# Mutating a nanobody against dihydrodipicolinate reductase

The target was dihydrodipicolinate reductase from Pseudomonadota, possibly a single domain of it.

Target sequence: MRYSTGFKTLLFASVLFSFPLMSAAQTNEWITEEDRFINLIDGKKLKRFLIELSVQTDGTITGMGAGTDVTGNWNWQDNYFCRNLSWGNRDLGSDCQKVELKDKKLFFTSDRGLGTTAGFTIQEYLP

Starting nanobody, numbered sequentially along the chain: QVQLQESGGGLVQAGGSLRLSCTVSGRTDSIVSMGWFRQAAGKGREFVAAMGWRADETYHTDSVKGRFTISKDSAKNTMYLQMNSLKPEDTAVYYCAHGPYLDDPEDADKYVNWGQGTQVTVSS

Here is the predicted structure of the unmutated complex.
Amino acid sequence: MRYSTGFKTLLFASVLFSFPLMSAAQTNEWITEEDRFINLIDGKKLKRFLIELSVQTDGTITGMGAGTDVTGNWNWQDNYFCRNLSWGNRDLGSDCQKVELKDKKLFFTSDRGLGTTAGFTIQEYLP
Amino acid sequence: QVQLQESGGGLVQAGGSLRLSCTVSGRTDSIVSMGWFRQAAGKGREFVAAMGWRADETYHTDSVKGRFTISKDSAKNTMYLQMNSLKPEDTAVYYCAHGPYLDDPEDADKYVNWGQGTQVTVSS
């Protein structure tokens, strides 16, 4: 039974020995809805070492990677963030990615969740 | 085809300072990030600091923040590690390395070429 506020039969065992330990279940939240994703990224930048991206609500991506411009476009398809990117003149191609949230980080896993994962910290966009 | 040459190591008393240099030569167009690692006797390589080769962003491991500063001089193709307030636990062989990707800067497996190392010894 999930921490029901109903009958108190389990309370006796918990009180006598110790604080009942609830394991901190640290699971990523799978972001399946576009509105939820937009609420997370609107007015924010996504940051990791040498990479800074702005994923904009109009479907564009702009940013910088190791001193070189990153540009692209995105749309939401079913449960996935689908995007195309260029890093300077290098075409990084198209991919649909599983998006997960843990703490203040967004994790993008390529190939609809079967590929590699890149994690970004969500930061306020400050000049 | 990238060559890395460390210098500046030596013996120093606790509380002292050293500046390490890593001179980079050869085909540097593939370099994205540079890093400093260290290896104490009987230990694995430990990440110290990293920075972009063509960007100014730096990243330091927590144990050296405020004491060590990574920097570069692009005109000299040289990366530096300024080490202040040295402690005996900083004793190690220090290595510079470079990598072509923007992955986790602490992961030694992402770096593709390494210098020979320079010994830093901090006596109490």

All structures and effects described here were computed, and none was confirmed by experiment.

## 1. E57N/L102I

The predicted effect of E57N/L102I was strongly negative, and the starting nanobody remained the current lead. In that nanobody, Glu57 of CDR2 formed a salt bridge with target Lys47, lay against target Phe49 and Leu50, and hydrogen-bonded to the Leu50 backbone. Binder Leu102, in CDR3, rested on target Leu50 and Ile51. The double mutant could not be placed reliably on the target, and this design alone could not show which mutation was responsible.

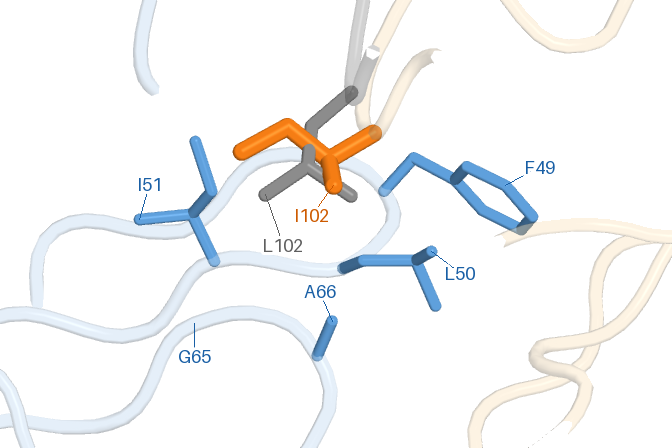
L102I is shown with target Phe49, Leu50, Ile51, Gly65 and Ala66, with the old side chain in gray, the new one in orange and target residues in blue. Here and below, any dashes link polar atoms that lie close in one sampled model; the text goes by what most predictions agree on, which may be fewer bonds.

## 2. R54V

R54V, in CDR2, was computed to be highly unfavorable and was discarded. Binder Arg54 had made no consistent contact with the target, yet valine left the complex without a well-defined arrangement. The contacts did not explain this, although a β-branched residue may have altered the shape of the loop.

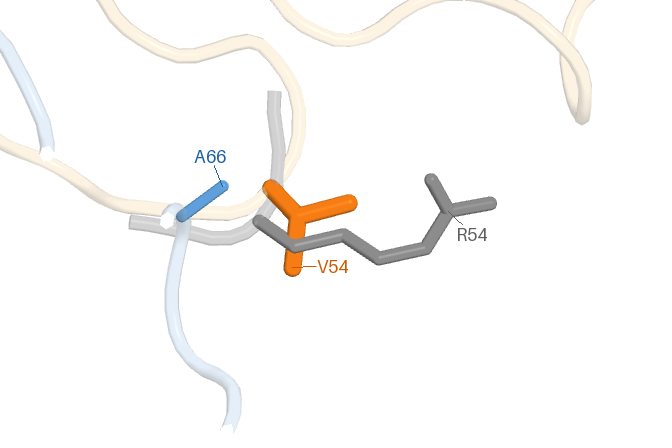
R54V is shown with target Ala66.

## 3. E57N

On its own, E57N had a strongly negative predicted effect, so the current lead stood. No dependable binding mode emerged. Asparagine is shorter than glutamate and uncharged, so it could not reproduce the salt bridge to target Lys47. This mutation was sufficient to cause a loss like that of design 1, which left the effect of L102I unresolved.

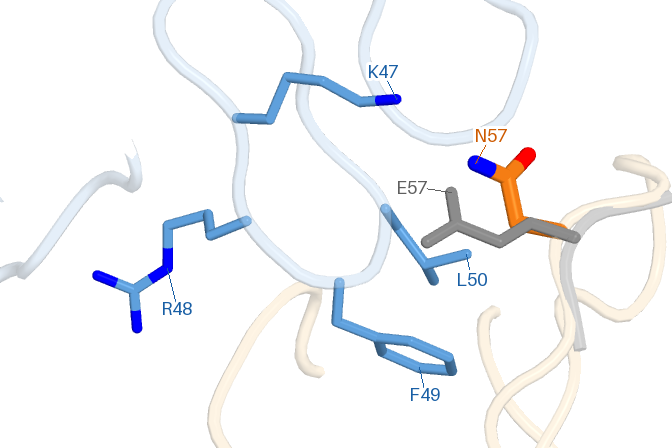
E57N is shown with target Lys47, Arg48, Phe49 and Leu50.

## 4. E57S

E57S was computed to be unfavorable and was not kept. Binder Ser57 still lay against target Phe49 and Leu50, but the salt bridge to Lys47 and the hydrogen bond to the Leu50 backbone were gone. Because the packing survived, the loss suggested that the polar interactions of glutamate mattered in their own right.

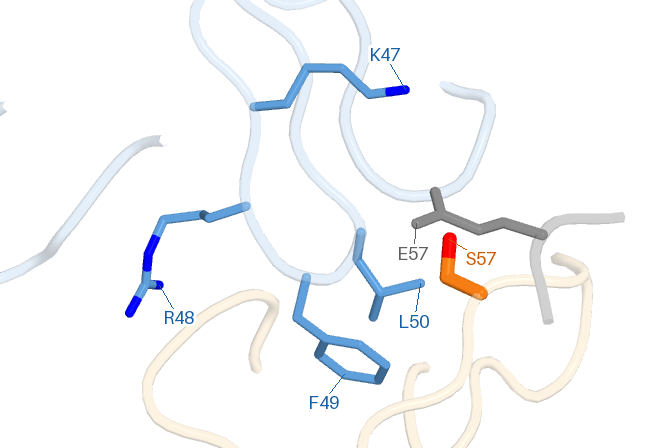
E57S appears alongside target Lys47, Arg48, Phe49 and Leu50.

## 5. E57W

For E57W, the predicted effect was strongly negative, and the current lead retained Glu57. The mutant had no reliable position on the target. Tryptophan offers a broad nonpolar surface that might seem suited to target Phe49 and Leu50, but it has no charge to pair with Lys47 and may have been too bulky for the site.

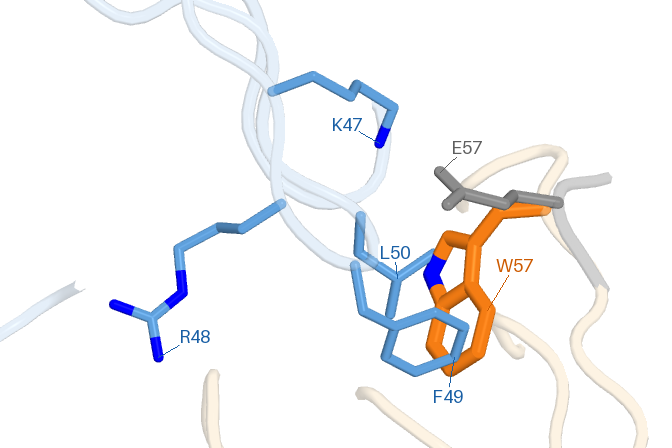
E57W is laid onto the earlier design's pose, with target Lys47, Arg48, Phe49 and Leu50.

## 6. T58K

T58K was computed to be roughly neutral and was not carried forward. Binder Thr58 had only grazed target Phe49, and lysine made no persistent contact. Although adjacent to the sensitive Glu57, this position appeared to contribute little. Neighbors in a sequence often point their side chains in different directions.

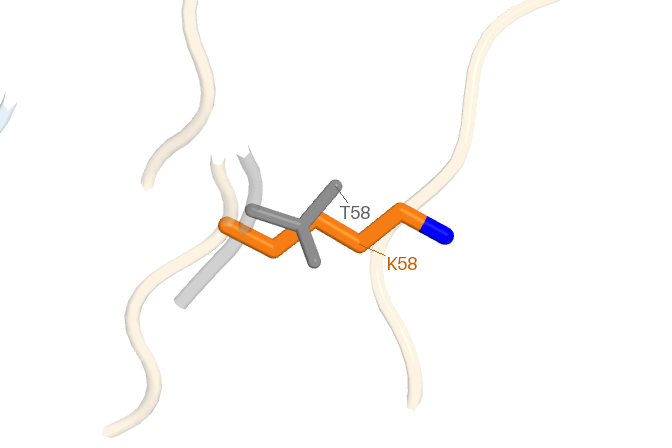
T58K is shown with no target residue close enough to be drawn.

## 7. L102P

L102P left the prediction essentially unchanged, and the current lead kept leucine. Binder Pro102 preserved the packing against target Leu50 and Ile51 and also reached Trp87. A compact nonpolar ring thus seemed an adequate substitute on this hydrophobic surface, although the added contact brought no net gain.

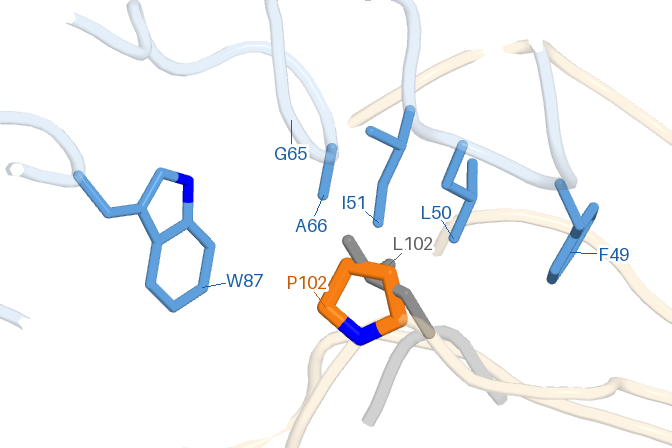
L102P is shown with target Phe49, Leu50, Ile51, Gly65, Ala66 and Trp87.

## 8. Y101G

The predicted effect of Y101G was positive, and this design became the current lead. Binder Tyr101, in CDR3, had no stable contact with the target, and glycine merely brushed target Leu50. So light a contact was unlikely to account for the gain. More plausibly, removing the ring and freeing the backbone let the loop settle better against the target.

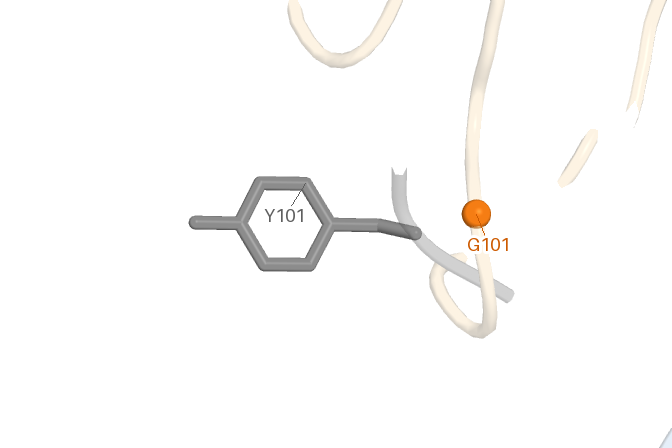
Y101G is shown with no target residue near enough to be drawn.

## 9. P100T

P100T was computed to be favorable and joined Y101G in the current lead. Binder Pro100 had made no sustained contact, whereas threonine lightly touched target Trp87 and Arg90. Replacing proline relaxes a backbone constraint and restores an amide hydrogen, so the benefit may have come as much from the conformation of CDR3 as from the new side chain.

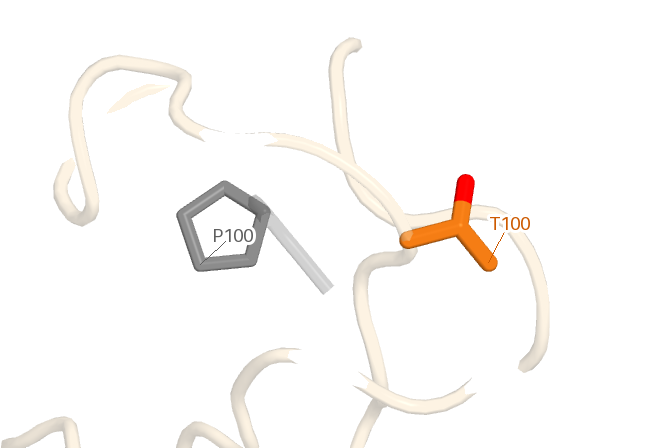
P100T is shown with the old binder laid onto the new pose and no target residue close enough to be drawn.

## 10. G52L/L102S

Together, G52L/L102S had a strongly negative predicted effect, and neither mutation was kept. In the current lead, binder Gly52 of CDR2 skimmed target Phe49 and Leu50, while binder Leu102 now sat against target Ile51, Gly65 and Trp87. The mutant could not be positioned with confidence. Leucine may have crowded position 52, and serine may have matched the nonpolar surface around position 102 poorly, but the two effects could not be separated.

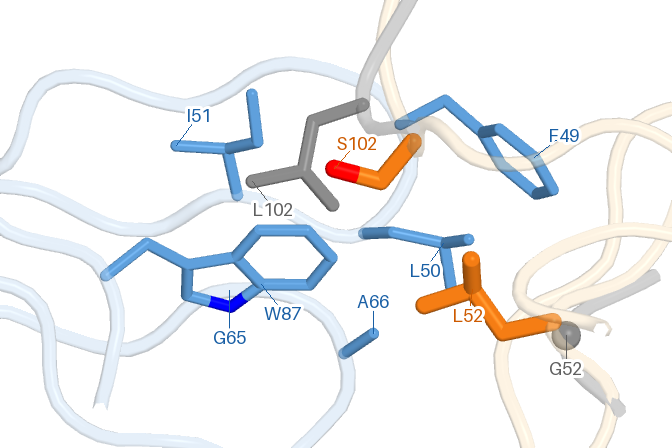
G52L/L102S is laid onto the earlier design's pose, with target Phe49, Leu50, Ile51, Gly65, Ala66 and Trp87.

## 11. A55Q/L102I

The pair A55Q/L102I was computed to be favorable, and both mutations entered the current lead. Binder Ala55 had only just reached target Leu50. The longer glutamine packed against Leu50 and Ala66 and formed a hydrogen bond with the Ala66 backbone. Binder Ile102 retained leucine's contacts with target Ile51, Gly65 and Trp87.

The new contacts at position 55 offered a plausible explanation, but isoleucine may also have fitted its site better, and neither mutation was tested alone. L102I had also been part of design 1, which illustrated how a poor double mutant can contain an acceptable mutation.

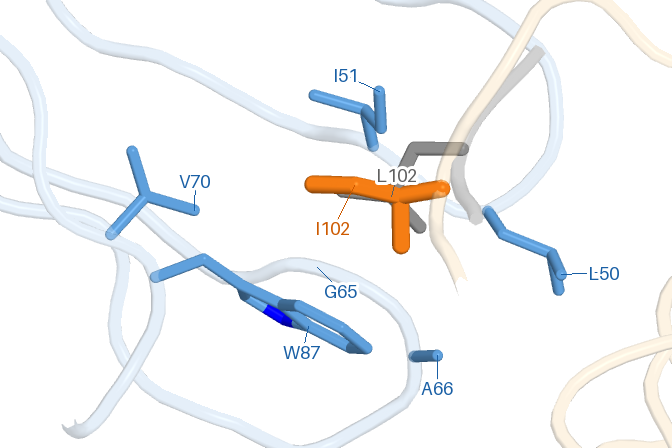
L102I is shown with target Leu50, Ile51, Gly65, Ala66, Val70 and Trp87.

## 12. G52K/G101L

With G52K/G101L, the predicted effect was strongly negative, and the current lead kept both glycines. Binder Gly52 had been in slight contact with target Phe49 and Leu50, and binder Gly101 with target Trp87 and Arg90. No trustworthy complex was obtained for the mutant. Lysine would have brought bulk and charge next to a hydrophobic patch, while leucine would have restricted the CDR3 backbone. Either could have contributed.

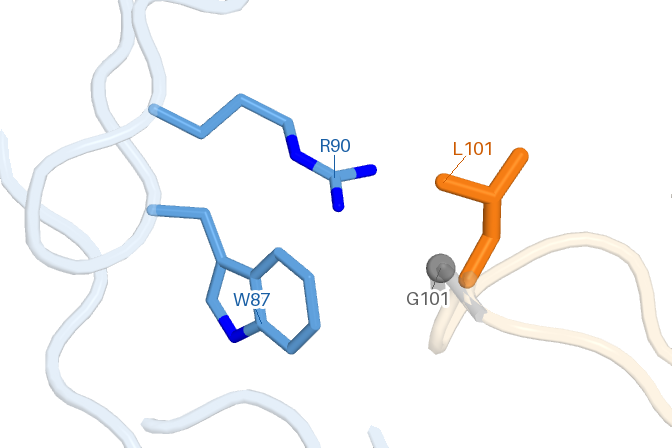
G101L is laid onto the earlier design's pose, with target Trp87 and Arg90.

## 13. Q55V/G101F

Q55V/G101F was computed to be unfavorable and was set aside. Binder Val55 stayed against target Leu50 and Ala66 but, lacking a side-chain amide, lost the hydrogen bond to the Ala66 backbone. Binder Phe101 lay against target Trp87 and Arg90, which glycine had only grazed. The extra aromatic contact did not prevent a net loss, which may have reflected the missing hydrogen bond, a less flexible CDR3, or both.

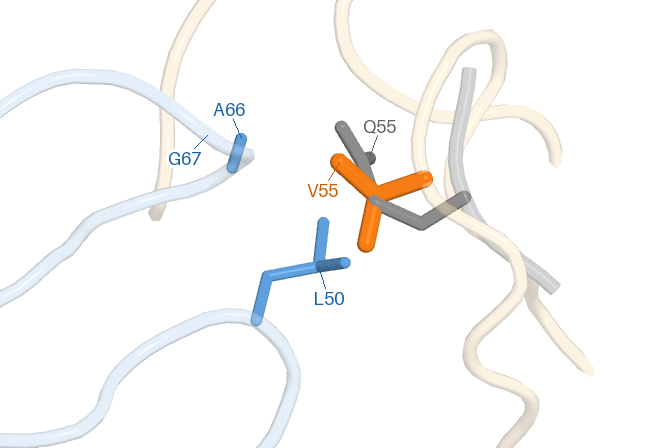
Q55V appears alongside target Leu50, Ala66 and Gly67.

## 14. G101P

G101P had a negative predicted effect, leaving the current lead in place. Proline made contact with target Leu50, Ala66 and Trp87, but the neighboring binder Ile102 lost its packing against target Gly65. A rigid residue thus appeared to gain contacts of its own while disturbing the rest of the loop. As in design 8, backbone freedom seemed more valuable here than side-chain surface.

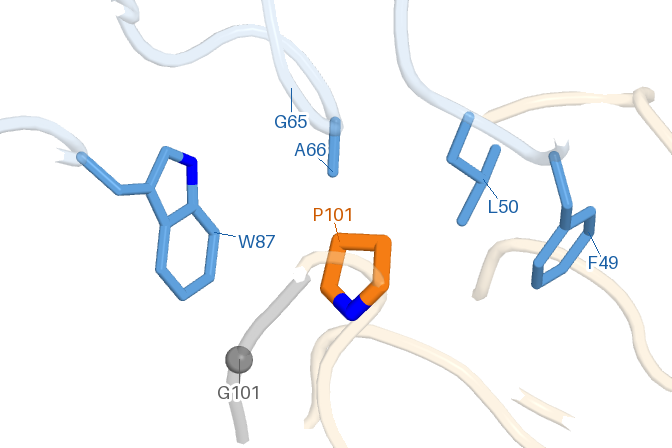
G101P is shown with the old binder laid onto the new pose, beside target Phe49, Leu50, Gly65, Ala66 and Trp87.

## 15. G52L/G101S

The combination G52L/G101S was computed to be highly unfavorable and was dropped. The two binder glycines had lightly touched the target, Gly52 at Phe49 and Leu50 and Gly101 at Trp87 and Arg90, and their replacement left no clear binding mode. Serine was a modest change, and designs 10 and 12 had also enlarged residue 52. Crowding there was therefore the likelier cause, although this design did not isolate it.

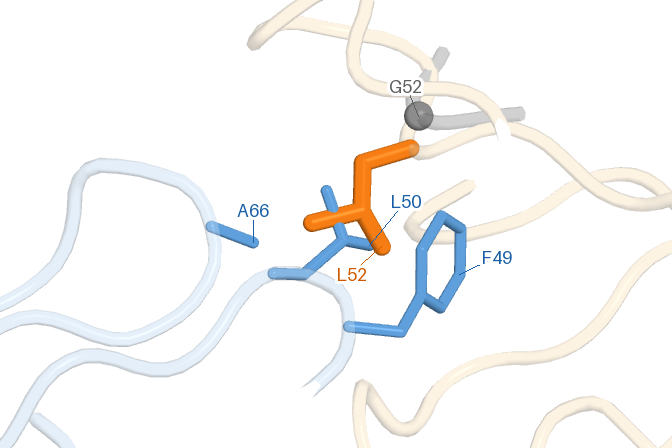
G52L is laid onto the earlier design's pose, with target Phe49, Leu50 and Ala66.

## 16. D104K

The predicted effect of D104K was about neutral, and the current lead kept aspartate. Binder Asp104, in CDR3, had formed a salt bridge with target Arg48. Lysine gave this up and instead hydrogen-bonded to the backbone of target Thr117. Either the new bond compensated or the salt bridge had been worth little, as is common for ion pairs exposed to water.

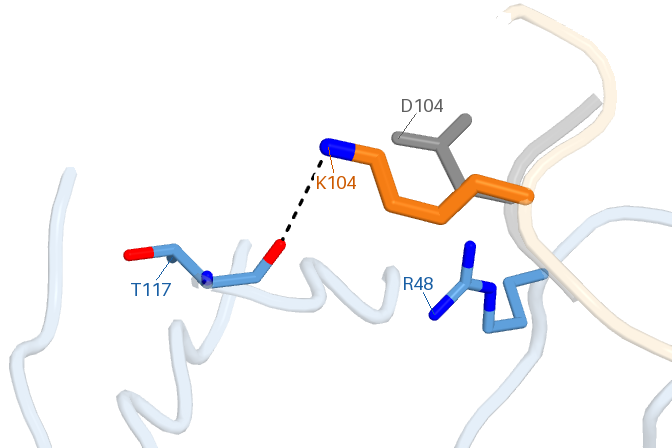
D104K is shown with target Arg48 and Thr117.

## 17. E57Y/I102G

E57Y/I102G was computed to be highly unfavorable and was not adopted. The mutant found no reliable orientation on the target. Tyrosine lacked the charge with which binder Glu57 engaged target Lys47, and glycine removed the side chain that had covered target Ile51, Gly65 and Trp87. The earlier single mutations made the loss of Glu57 a likely cause, while the share due to I102G remained unknown.

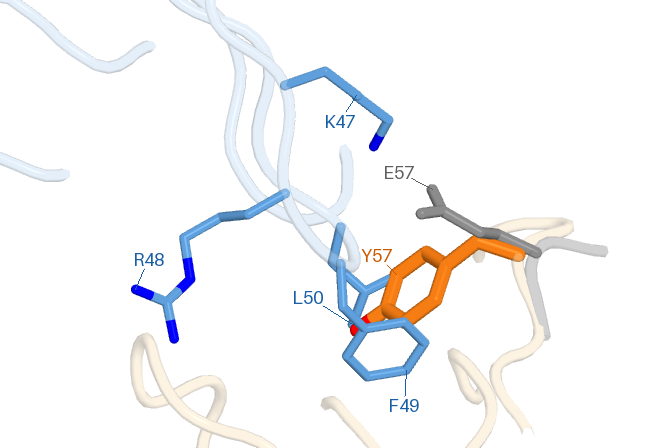
E57Y is laid onto the earlier design's pose, with target Lys47, Arg48, Phe49 and Leu50.

## 18. G52T

G52T had a strongly negative predicted effect, and the current lead was unchanged. Binder Thr52 pressed against target Phe49 and Leu50, and binder Ile102 gained contact with Leu50. However, binder Gln55 and Glu57 both lost their packing against that same leucine. Even a modest side chain apparently displaced its CDR2 neighbors, which suggested that the close fit depended on glycine and agreed with the designs carrying leucine or lysine here.

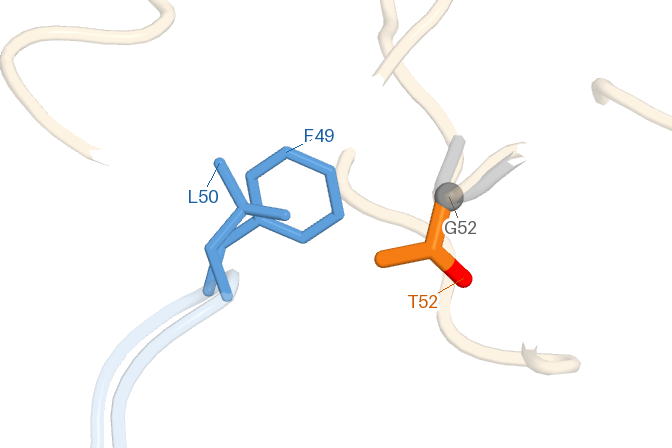
G52T is shown with the old binder laid onto the new pose, beside target Phe49 and Leu50.

## The final design and the target's preferences

The best nanobody overall was design 11, which carried A55Q/P100T/Y101G/L102I. It was computed to be far more favorable than the starting nanobody, and its interface was predicted with confidence.

Final sequence: QVQLQESGGGLVQAGGSLRLSCTVSGRTDSIVSMGWFRQAAGKGREFVAAMGWRQDETYHTDSVKGRFTISKDSAKNTMYLQMNSLKPEDTAVYYCAHGTGIDDPEDADKYVNWGQGTQVTVSS

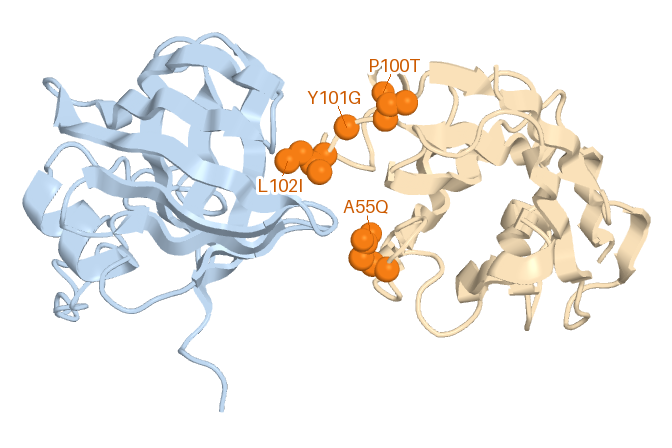
The whole final complex is shown with the target in pale blue, the binder in pale orange and the side chains that differ from the start as orange spheres.

The modelled interface centered on a hydrophobic surface with polar interactions around it. Binder Ala50, Glu57, Tyr59 and Pro105 gathered around target Phe49, while binder Val32 and Ile102 met target Trp87.

In CDR2, the predictions favored glutamate at position 57, whose length and charge suited target Lys47 and the Leu50 backbone, and glycine at position 52. Glutamine at position 55, favored together with Ile102, supplied both packing and a hydrogen bond to the backbone of target Ala66. Binder Arg54 was much preferred to valine despite having no consistent contact.

In CDR3, the predictions favored threonine over proline at position 100, where the final binder's backbone hydrogen-bonded to target Arg90, and glycine at position 101. Position 102 accommodated nonpolar leucine, isoleucine or proline against the surface around target Ile51. Serine and glycine there appeared only in unfavorable double mutants. Binder positions 58 and 104 accepted lysine without benefit.

Overall, the predictions favored a binder that covered the target's hydrophobic patch while keeping the salt bridge to Lys47. They argued against replacing Glu57, adding a side chain at position 52, or placing proline at position 100 or 101.